Student: How can a small helical binder cover exposed methionines and aromatic rings while accommodating the lysines and arginines beside them? That is the problem at this site on a TfoX N-terminal domain-containing protein from Actinomycetota.

The target sequence is: MDLPKHSDEAKERFRSLVTPAPGVEVRPMFGSVGAFVNGTMFAGLFGADVGVKLDEAGLEELRALPGSGPFGPEGRPMGGWLSLPAELDDTARSAWVDRARDHVATLPPKVRKPKRQAPRRPERA

The starting binder, our first baseline, is: MSKKERKRKRGLKKLRKLAKELKEFIKKTKNPEAIRVARILLQIASFYIDDPDNEDKEKAAKILKRYFRVLKEVSDKSPEVIKEAIKKA

In silico complex, binder last:
Amino acid sequence: MDLPKHSDEAKERFRSLVTPAPGVEVRPMFGSVGAFVNGTMFAGLFGADVGVKLDEAGLEELRALPGSGPFGPEGRPMGGWLSLPAELDDTARSAWVDRARDHVATLPPKVRKPKRQAPRRPERA
Amino acid sequence: MSKKERKRKRGLKKLRKLAKELKEFIKKTKNPEAIRVARILLQIASFYIDDPDNEDKEKAAKILKRYFRVLKEVSDKSPEVIKEAIKKA
């Protein structure tokens, strides 16, 4: 696995790609940054790569662009994710990030309990 | 509860345990390169944890455990030795 580097400039640029909206957060992630809608990640920075989570139609369209590629650790790409071509300008990148947000926003929300002092037991039969 | 749902829950549990172990490793380890690699493994684990319908959590946990095992074996070595070991893992 090639080891990524996360410059402050790359993180600031990533943050600028995310359109502000209700329920949308950009959070630090162990030296990098990710974007979340209603608690579910739709875009992230891995090294210099901006990755987005899309439906099947979106993945097909993005894969057709030269310079797109797998997102995630080498040899173990994340299903449903692709990295954006480095050649795209920030307007085009932000449009793909918006599309990812809209896709993930239509998914069933993850069932999460509010954070508590004591962890809850997992559901059991 | 479906077989797929049980597998996702097992994978999620393994990834959360691994993330906890990586955080403890970072607290105890003095080598800056080893810390940097551990943070990268944490970031990867977090991507899988925060993608709730991902079907590959258990596989990701297995692979990340392998990288962490290698990292622990070389954690006192030079940055070049660490980078090469992780690249080949």

Tutor: Nonpolar surfaces generally gain from burial, whereas polar groups need partners to replace the water they lose. Here the binder's second helix lies across the site, with the following loop beside the target's Lys53. All structures and outcomes we discuss are computed, not measured.

Student: Is L42G/N54Q predicted to strengthen or weaken the complex?

Tutor: It strengthens it greatly in the prediction and becomes the baseline. In the binder's loop, Asn54 only grazes the target's Gly79, while the longer Gln54 hydrogen-bonds to that backbone and packs against the target's Met78. In helix 2, Gly42 gives up leucine's packing on the target's Phe30, and the binder's Ile26 now meets that ring. Either mutation could be responsible.

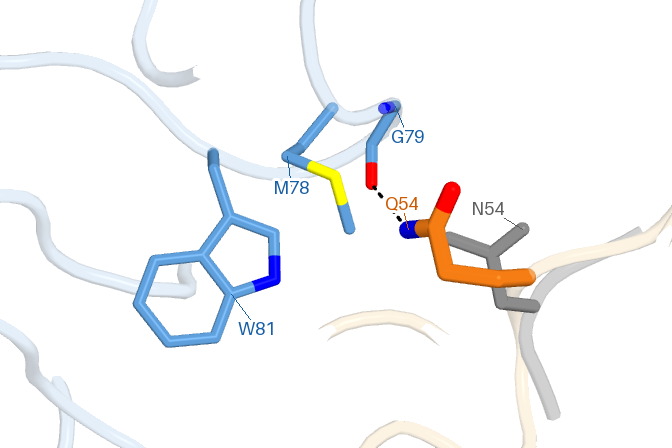
N54Q beside the target's Met78, Gly79 and Trp81, with the old side chain gray, the new one orange and target residues blue. These views use one predicted model apiece and draw its polar contacts as dashes; the text counts only contacts that most of the models share.

Student: Is predicted binding impaired by D50V?

Tutor: Yes, severely, so the baseline stays. At the end of helix 2, valine touches the target's Phe36 and Met41 as aspartate does, but the backbone hydrogen bond to Met41 disappears. A branched side chain may make that backbone geometry harder to hold.

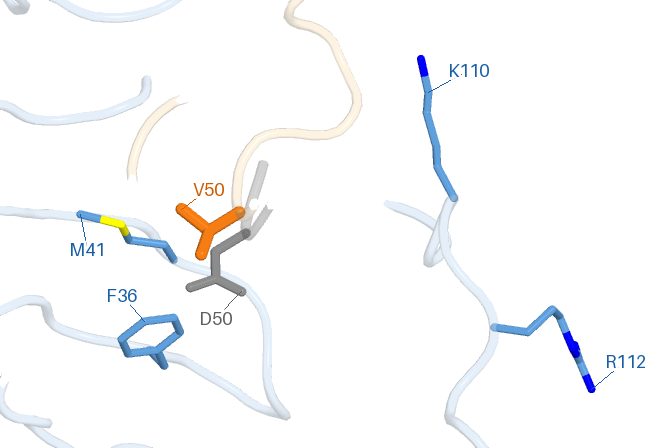
D50V with the target's Phe36, Met41, Lys110 and Arg112.

Student: Explain briefly how V37N changes modelled binding.

Tutor: It erodes modelled binding sharply. Val37 in helix 2 rests on the target's Leu3, whereas the polar asparagine finds no lasting partner. The binder's Arg36 also loses its hydrogen bonds to the backbone of the target's Leu3 and Pro4, suggesting that this nonpolar contact steadies the target's N-terminal segment.

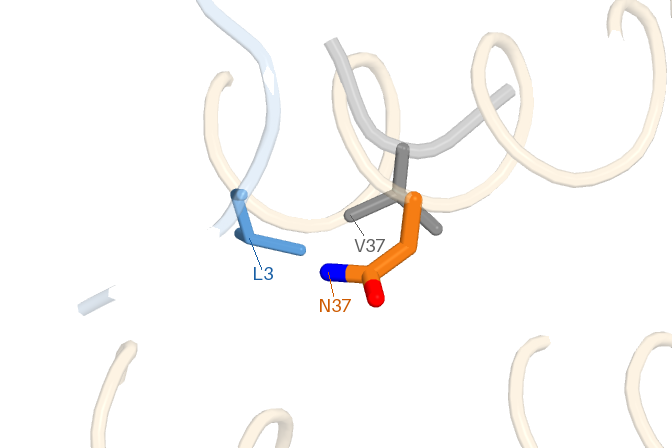
V37N beside the target's Leu3.

Student: Is binding expected to be enhanced by Q54D?

Tutor: No, the expectation is greatly diminished binding. Aspartate keeps neither glutamine's packing on the target's Met78 nor its hydrogen bond to Gly79. It is shorter and has no side-chain hydrogen-bond donor, which plausibly explains the loss.

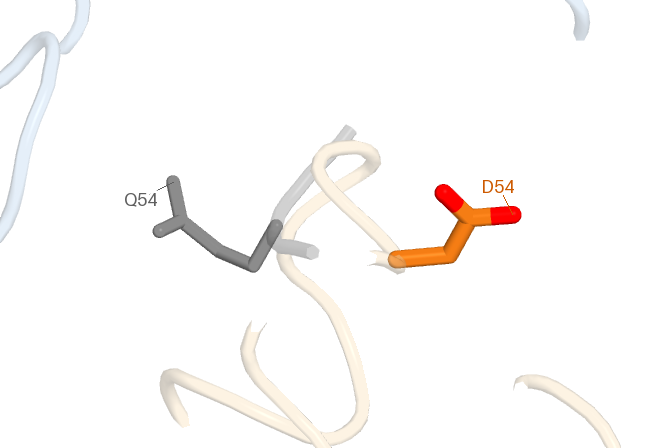
Q54D, with the old binder laid onto the new pose and no target residue near enough to draw.

Student: Is it true that I40M would leave predicted binding unaffected?

Tutor: No, predicted binding would drop steeply. Ile40 in helix 2 contacts the target's Leu3, Pro4 and Phe46; methionine keeps only Phe46. The binder's Arg36 and Val37 lose their hold on Leu3 too. Both side chains are hydrophobic, so isoleucine's compact, branched shape probably matters.

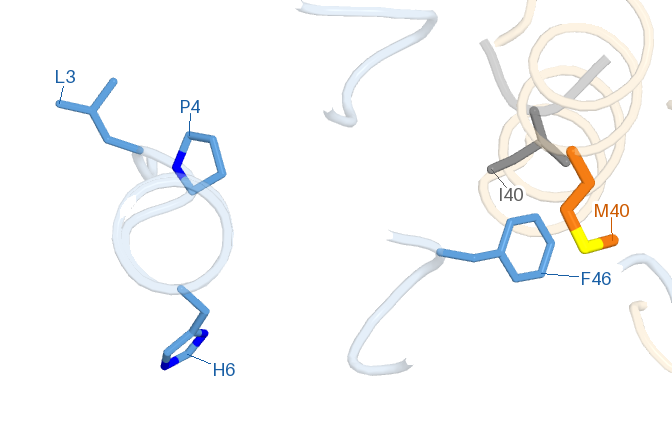
I40M among the target's Leu3, Pro4, His6 and Phe46.

Student: Does L22S/R39P strengthen or weaken the modelled complex?

Tutor: It weakens the modelled complex greatly. Position 22 in helix 1 still brushes the target's Phe30, and Pro39 packs there as arginine does. However, the binder's Ile26 leaves that ring, and its Gln43 loses hydrogen bonds to the target's His6 and Ser32. Proline may distort helix 2, though the serine could contribute.

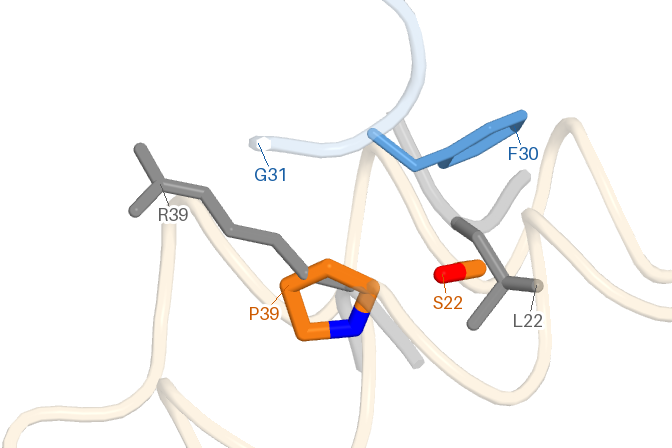
R39P and L22S near the target's Phe30 and Gly31.

Student: Does I49V impair predicted binding?

Tutor: Yes, predicted binding is impaired. Ile49 in helix 2 has no steady contact with the target, and valine only skims the target's Arg112. The contacts don't explain this decline.

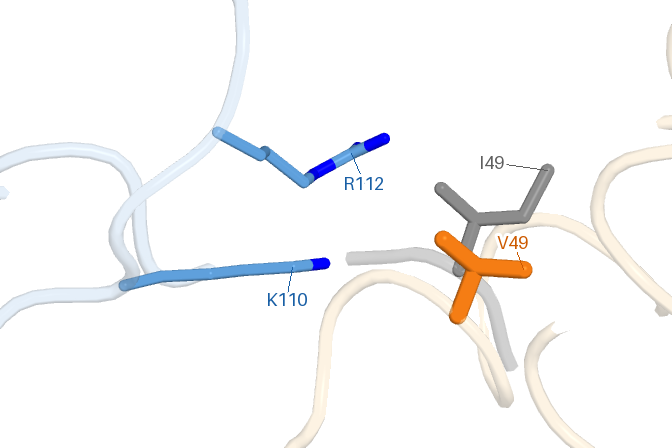
I49V with the target's Lys110 and Arg112.

Student: How does Q54W/K59E change computed binding?

Tutor: It erodes computed binding heavily. Tryptophan keeps the packing on the target's Met78 but loses the hydrogen bond to Gly79. In helix 3, Glu59 removes a positive charge near the target's Arg76, yet hardly touches it. The missing hydrogen bond fits the Q54D result, but the two mutations can't be separated.

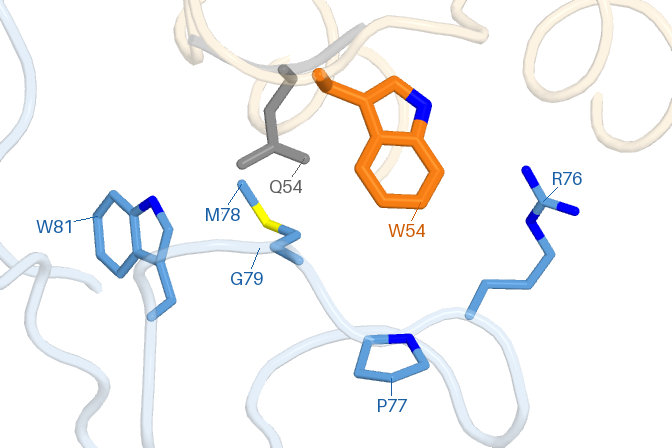
Q54W near the target's Arg76, Met78, Gly79 and Trp81.

Student: Is predicted binding enhanced by F47M?

Tutor: Yes, the prediction is enhanced binding, and this candidate becomes the baseline. Phe47 in helix 2 sits among the target's Met29, Met41, Phe46, Phe71 and Met78. Methionine keeps all but Met29. A flexible nonpolar chain may fit this hydrophobic cluster more comfortably than a rigid ring.

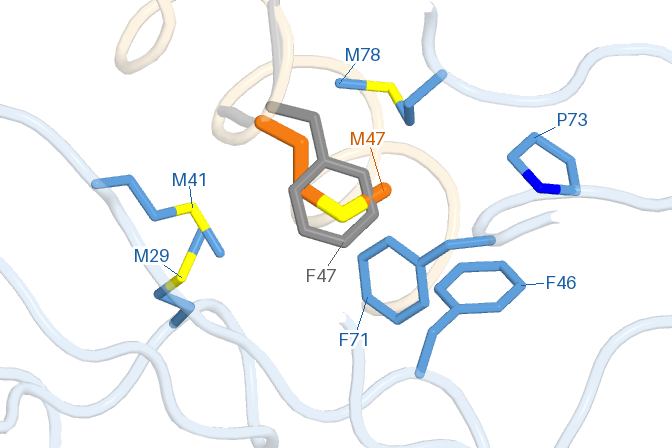
F47M among the target's Met29, Met41, Phe46, Phe71 and Met78.

Student: Would G42S/D51M leave modelled binding unaffected?

Tutor: No, modelled binding would drop drastically, with no reliable pose to inspect. In the baseline, the loop's Asp51 forms a salt bridge with the target's Lys53 and a hydrogen bond with its Trp81, which methionine is ill suited to replace. That is a plausible cause, although serine also adds bulk near the target's Phe30.

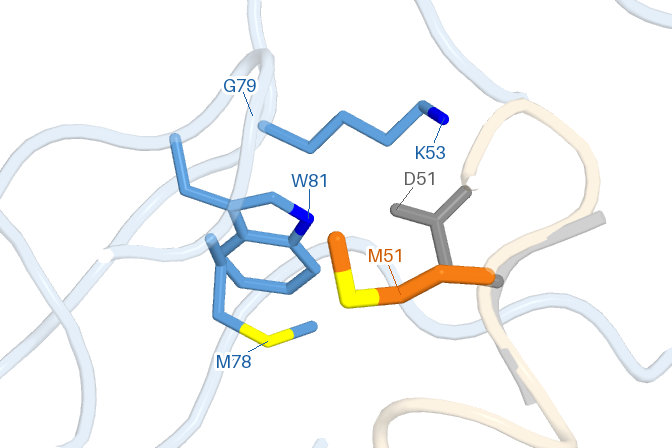
D51M, laid onto the earlier design's pose, with the target's Lys53, Met78, Gly79 and Trp81.

Student: Is S46E/D53E expected to strengthen or weaken the complex?

Tutor: It is expected to strengthen it, and both mutations carry forward. In helix 2, Glu46 packs against the target's Phe30, which serine only brushes. The binder's Glu53 retains aspartate's salt bridge to the target's Lys53 and adds packing on that lysine and Leu107. Extra reach may help at either position, even though the binder's Asp50 loses a salt bridge to the target's Lys110.

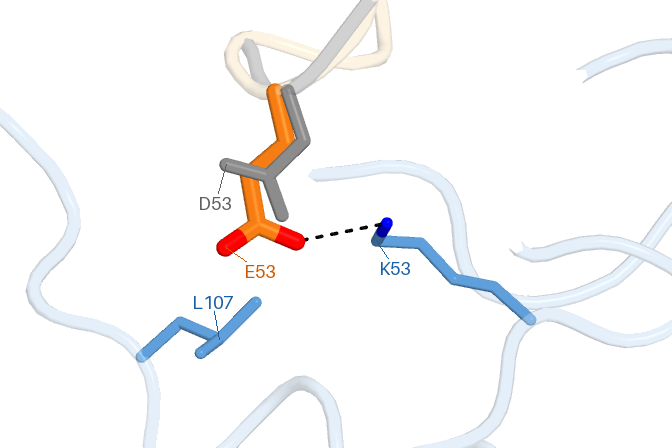
D53E beside the target's Lys53 and Leu107.

Student: Is computed binding impaired by R36Q/M47E?

Tutor: Yes, computed binding is badly impaired, and no trustworthy pose emerges. The baseline's Arg36 hydrogen-bonds to the backbone of the target's Leu3 and lies against Lys5, which the shorter glutamine may not manage. Glu47 would put a charge into the target's hydrophobic cluster. That burial looks costly, but neither mutation is tested alone.

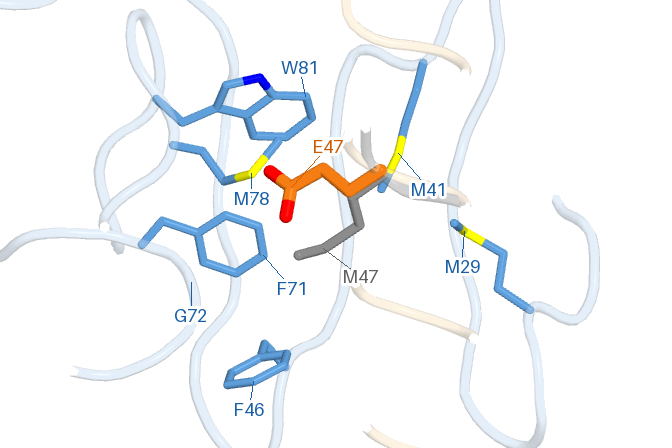
M47E, laid onto the earlier design's pose, among the target's Met41, Phe46, Phe71 and Met78.

Student: Explain what A38F/Y48F does to predicted binding.

Tutor: It leaves predicted binding about as it is, so the baseline stays. Both positions are in helix 2. Ala38 grazes the target's Phe30, while Phe38 finds no lasting contact. Phe48 packs on the target's Met78 as tyrosine does, suggesting that the hydroxyl is dispensable.

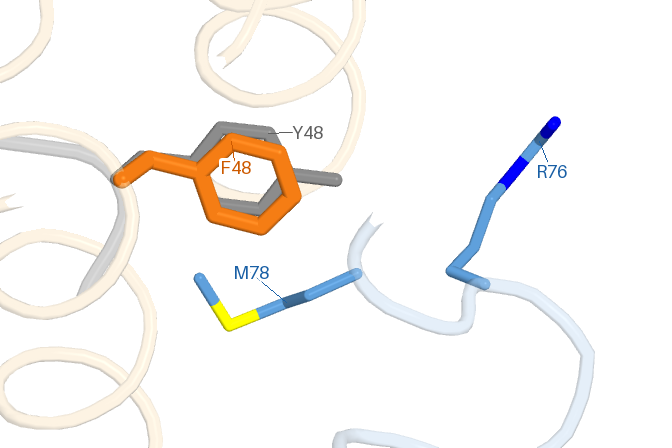
Y48F beside the target's Arg76 and Met78.

Student: Does D56Y enhance modelled binding?

Tutor: Yes, modelled binding is enhanced, making this the baseline. Neither residue at this loop position contacts the target steadily. A backbone hydrogen bond appears between the binder's Lys87 and the target's Met1, but the contacts offer no direct explanation.

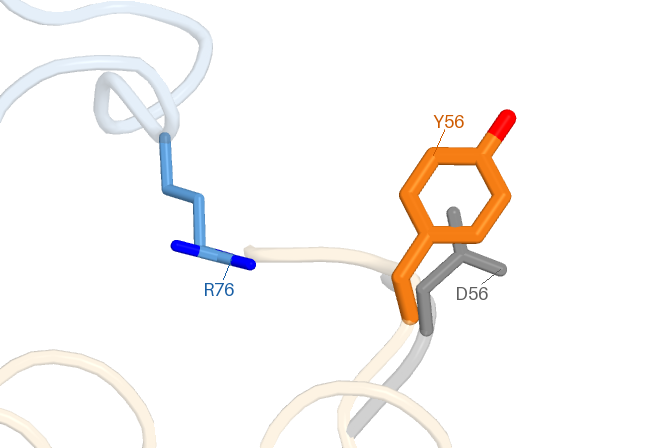
D56Y with the target's Arg76.

Student: Is it true that Q43M/E46Q would leave computed binding unaffected?

Tutor: No, computed binding would fall a long way, and the pose shifts. Gln43, midway along helix 2, hydrogen-bonds to the target's His6, Ser32 and Leu45 backbone. Methionine offers only packing, on the target's Met29 and Phe46, while the binder's Gln46 contacts Met29 instead of Phe30. Losing that polar network is the likelier cause, though it isn't isolated.

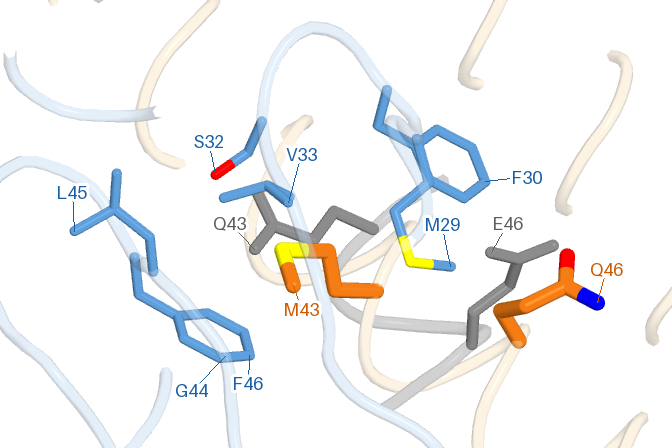
Q43M and E46Q near the target's Met29, Phe30, Ser32, Leu45 and Phe46.

Student: Does Y67W strengthen or weaken the predicted complex?

Tutor: It weakens the predicted complex. Both rings pack from helix 3 onto the target's Met1, so the contacts show no clear cause. Tryptophan may simply be too bulky here.

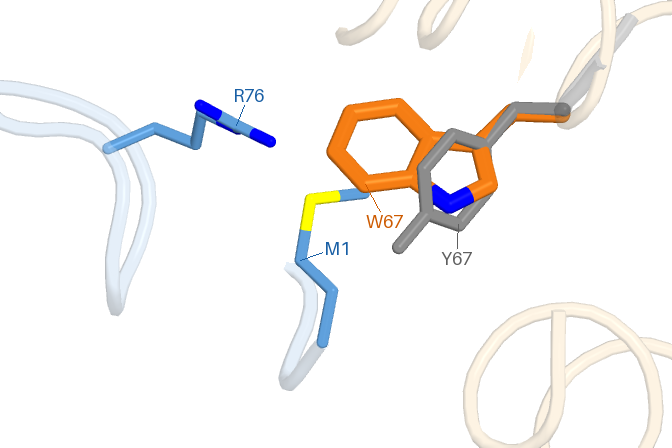
Y67W with the target's Met1 and Arg76.

Student: On the present baseline, is modelled binding impaired by D50V?

Tutor: Yes, modelled binding is impaired here too, though less severely. Valine packs on the target's Phe36 and Met41, but again the backbone hydrogen bond to Met41 goes. So does a salt bridge that aspartate makes with the target's Lys110 in this baseline. Nonpolar contact apparently can't compensate.

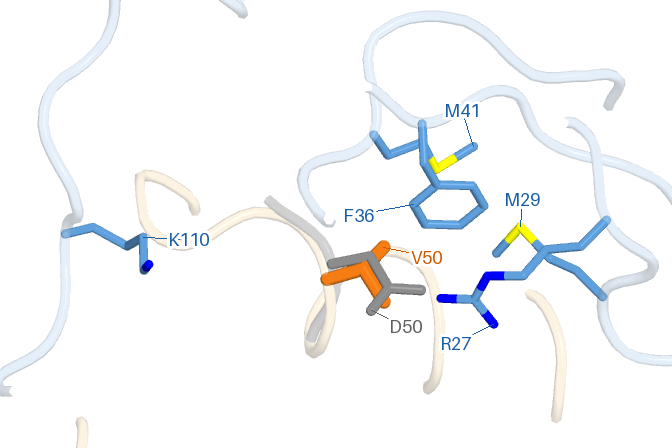
D50V near the target's Met29, Phe36, Met41 and Lys110.

Student: How does R39K/Y67K change expected binding?

Tutor: It boosts expected binding and becomes the baseline. Lys39 keeps arginine's contact with the target's Phe30 and adds Gly31. Lys67 still packs on the target's Met1, now joined by the binder's Leu41 and Ile44. A slimmer chain may let these helices close around Met1, consistent with the tryptophan result, but the credit could belong to either mutation.

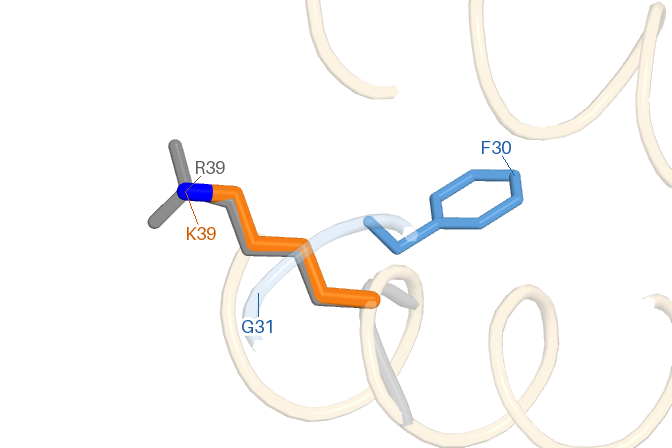
R39K beside the target's Phe30 and Gly31.

Student: Is predicted binding enhanced by L22D/G42S?

Tutor: No, predicted binding is greatly diminished, and the pose shifts. Leu22 now packs on the target's Phe30, a contact that aspartate loses. Ser42 presses against the ring, while the binder's Ala19 and Ile26 leave it. The new charge, crowding by serine, or both may disrupt this nonpolar cradle.

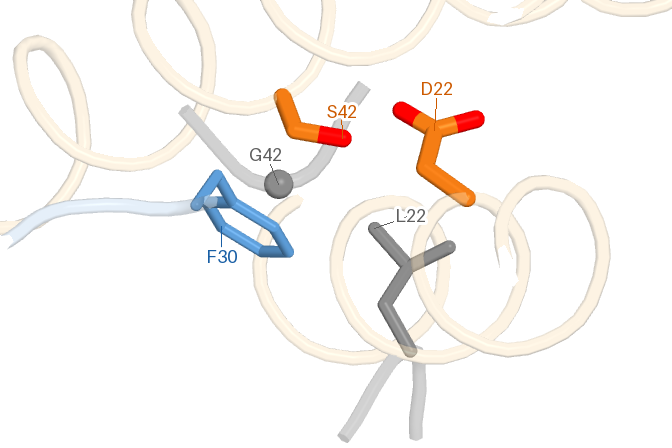
G42S and L22D around the target's Phe30.

Student: Which design comes out best overall?

Tutor: The R39K/Y67K candidate, which carries R39K/L42G/S46E/F47M/D53E/N54Q/D56Y/Y67K relative to the start. Its predicted binding is far better than the starting design's, and its interface is modelled with confidence.

Its sequence is: MSKKERKRKRGLKKLRKLAKELKEFIKKTKNPEAIRVAKILGQIAEMYIDDPEQEYKEKAAKILKRKFRVLKEVSDKSPEVIKEAIKKA

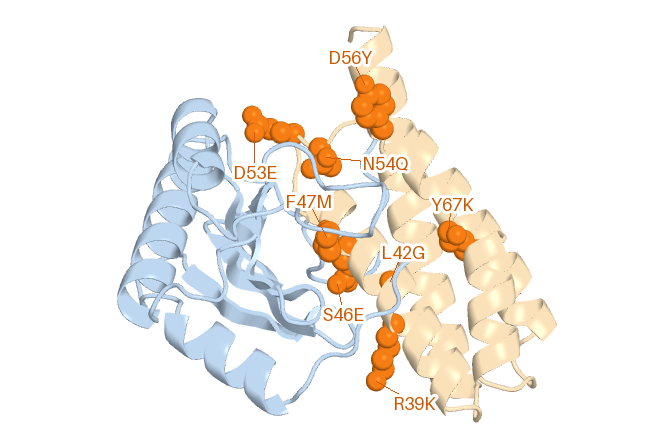
The final complex, with the target pale blue, the binder pale orange and side chains that differ from the start as orange spheres.

Student: What does this target want from a binder?

Tutor: The predictions favor nonpolar side chains of the right shape along helix 2: Val37 and Ile40 against the target's Leu3, and Met47 in the cluster formed by the target's Met41, Phe46, Phe71 and Met78. The target's Phe30 seems to suit a cradle including the binder's Leu22 and Ile26, with Gly42 leaving room.

They also favor well-placed polar partners. The binder's Asp50 accompanies a backbone hydrogen bond to the target's Met41, and its Gln54 reaches the target's Gly79. Paired mutations suggest, less firmly, keeping Arg36 for the target's N-terminal backbone, Gln43 for its His6 and Leu45, and acidic residues at binder positions 51 and 53 for its Lys53.

The predictions disfavor polar or charged replacements at the hydrophobic contacts, nonpolar replacements for those hydrogen-bonding residues, proline within helix 2 and tryptophan at position 67. Even conservative mutations such as I40M and I49V lower predicted binding, so similar chemistry alone is no guarantee of a fit.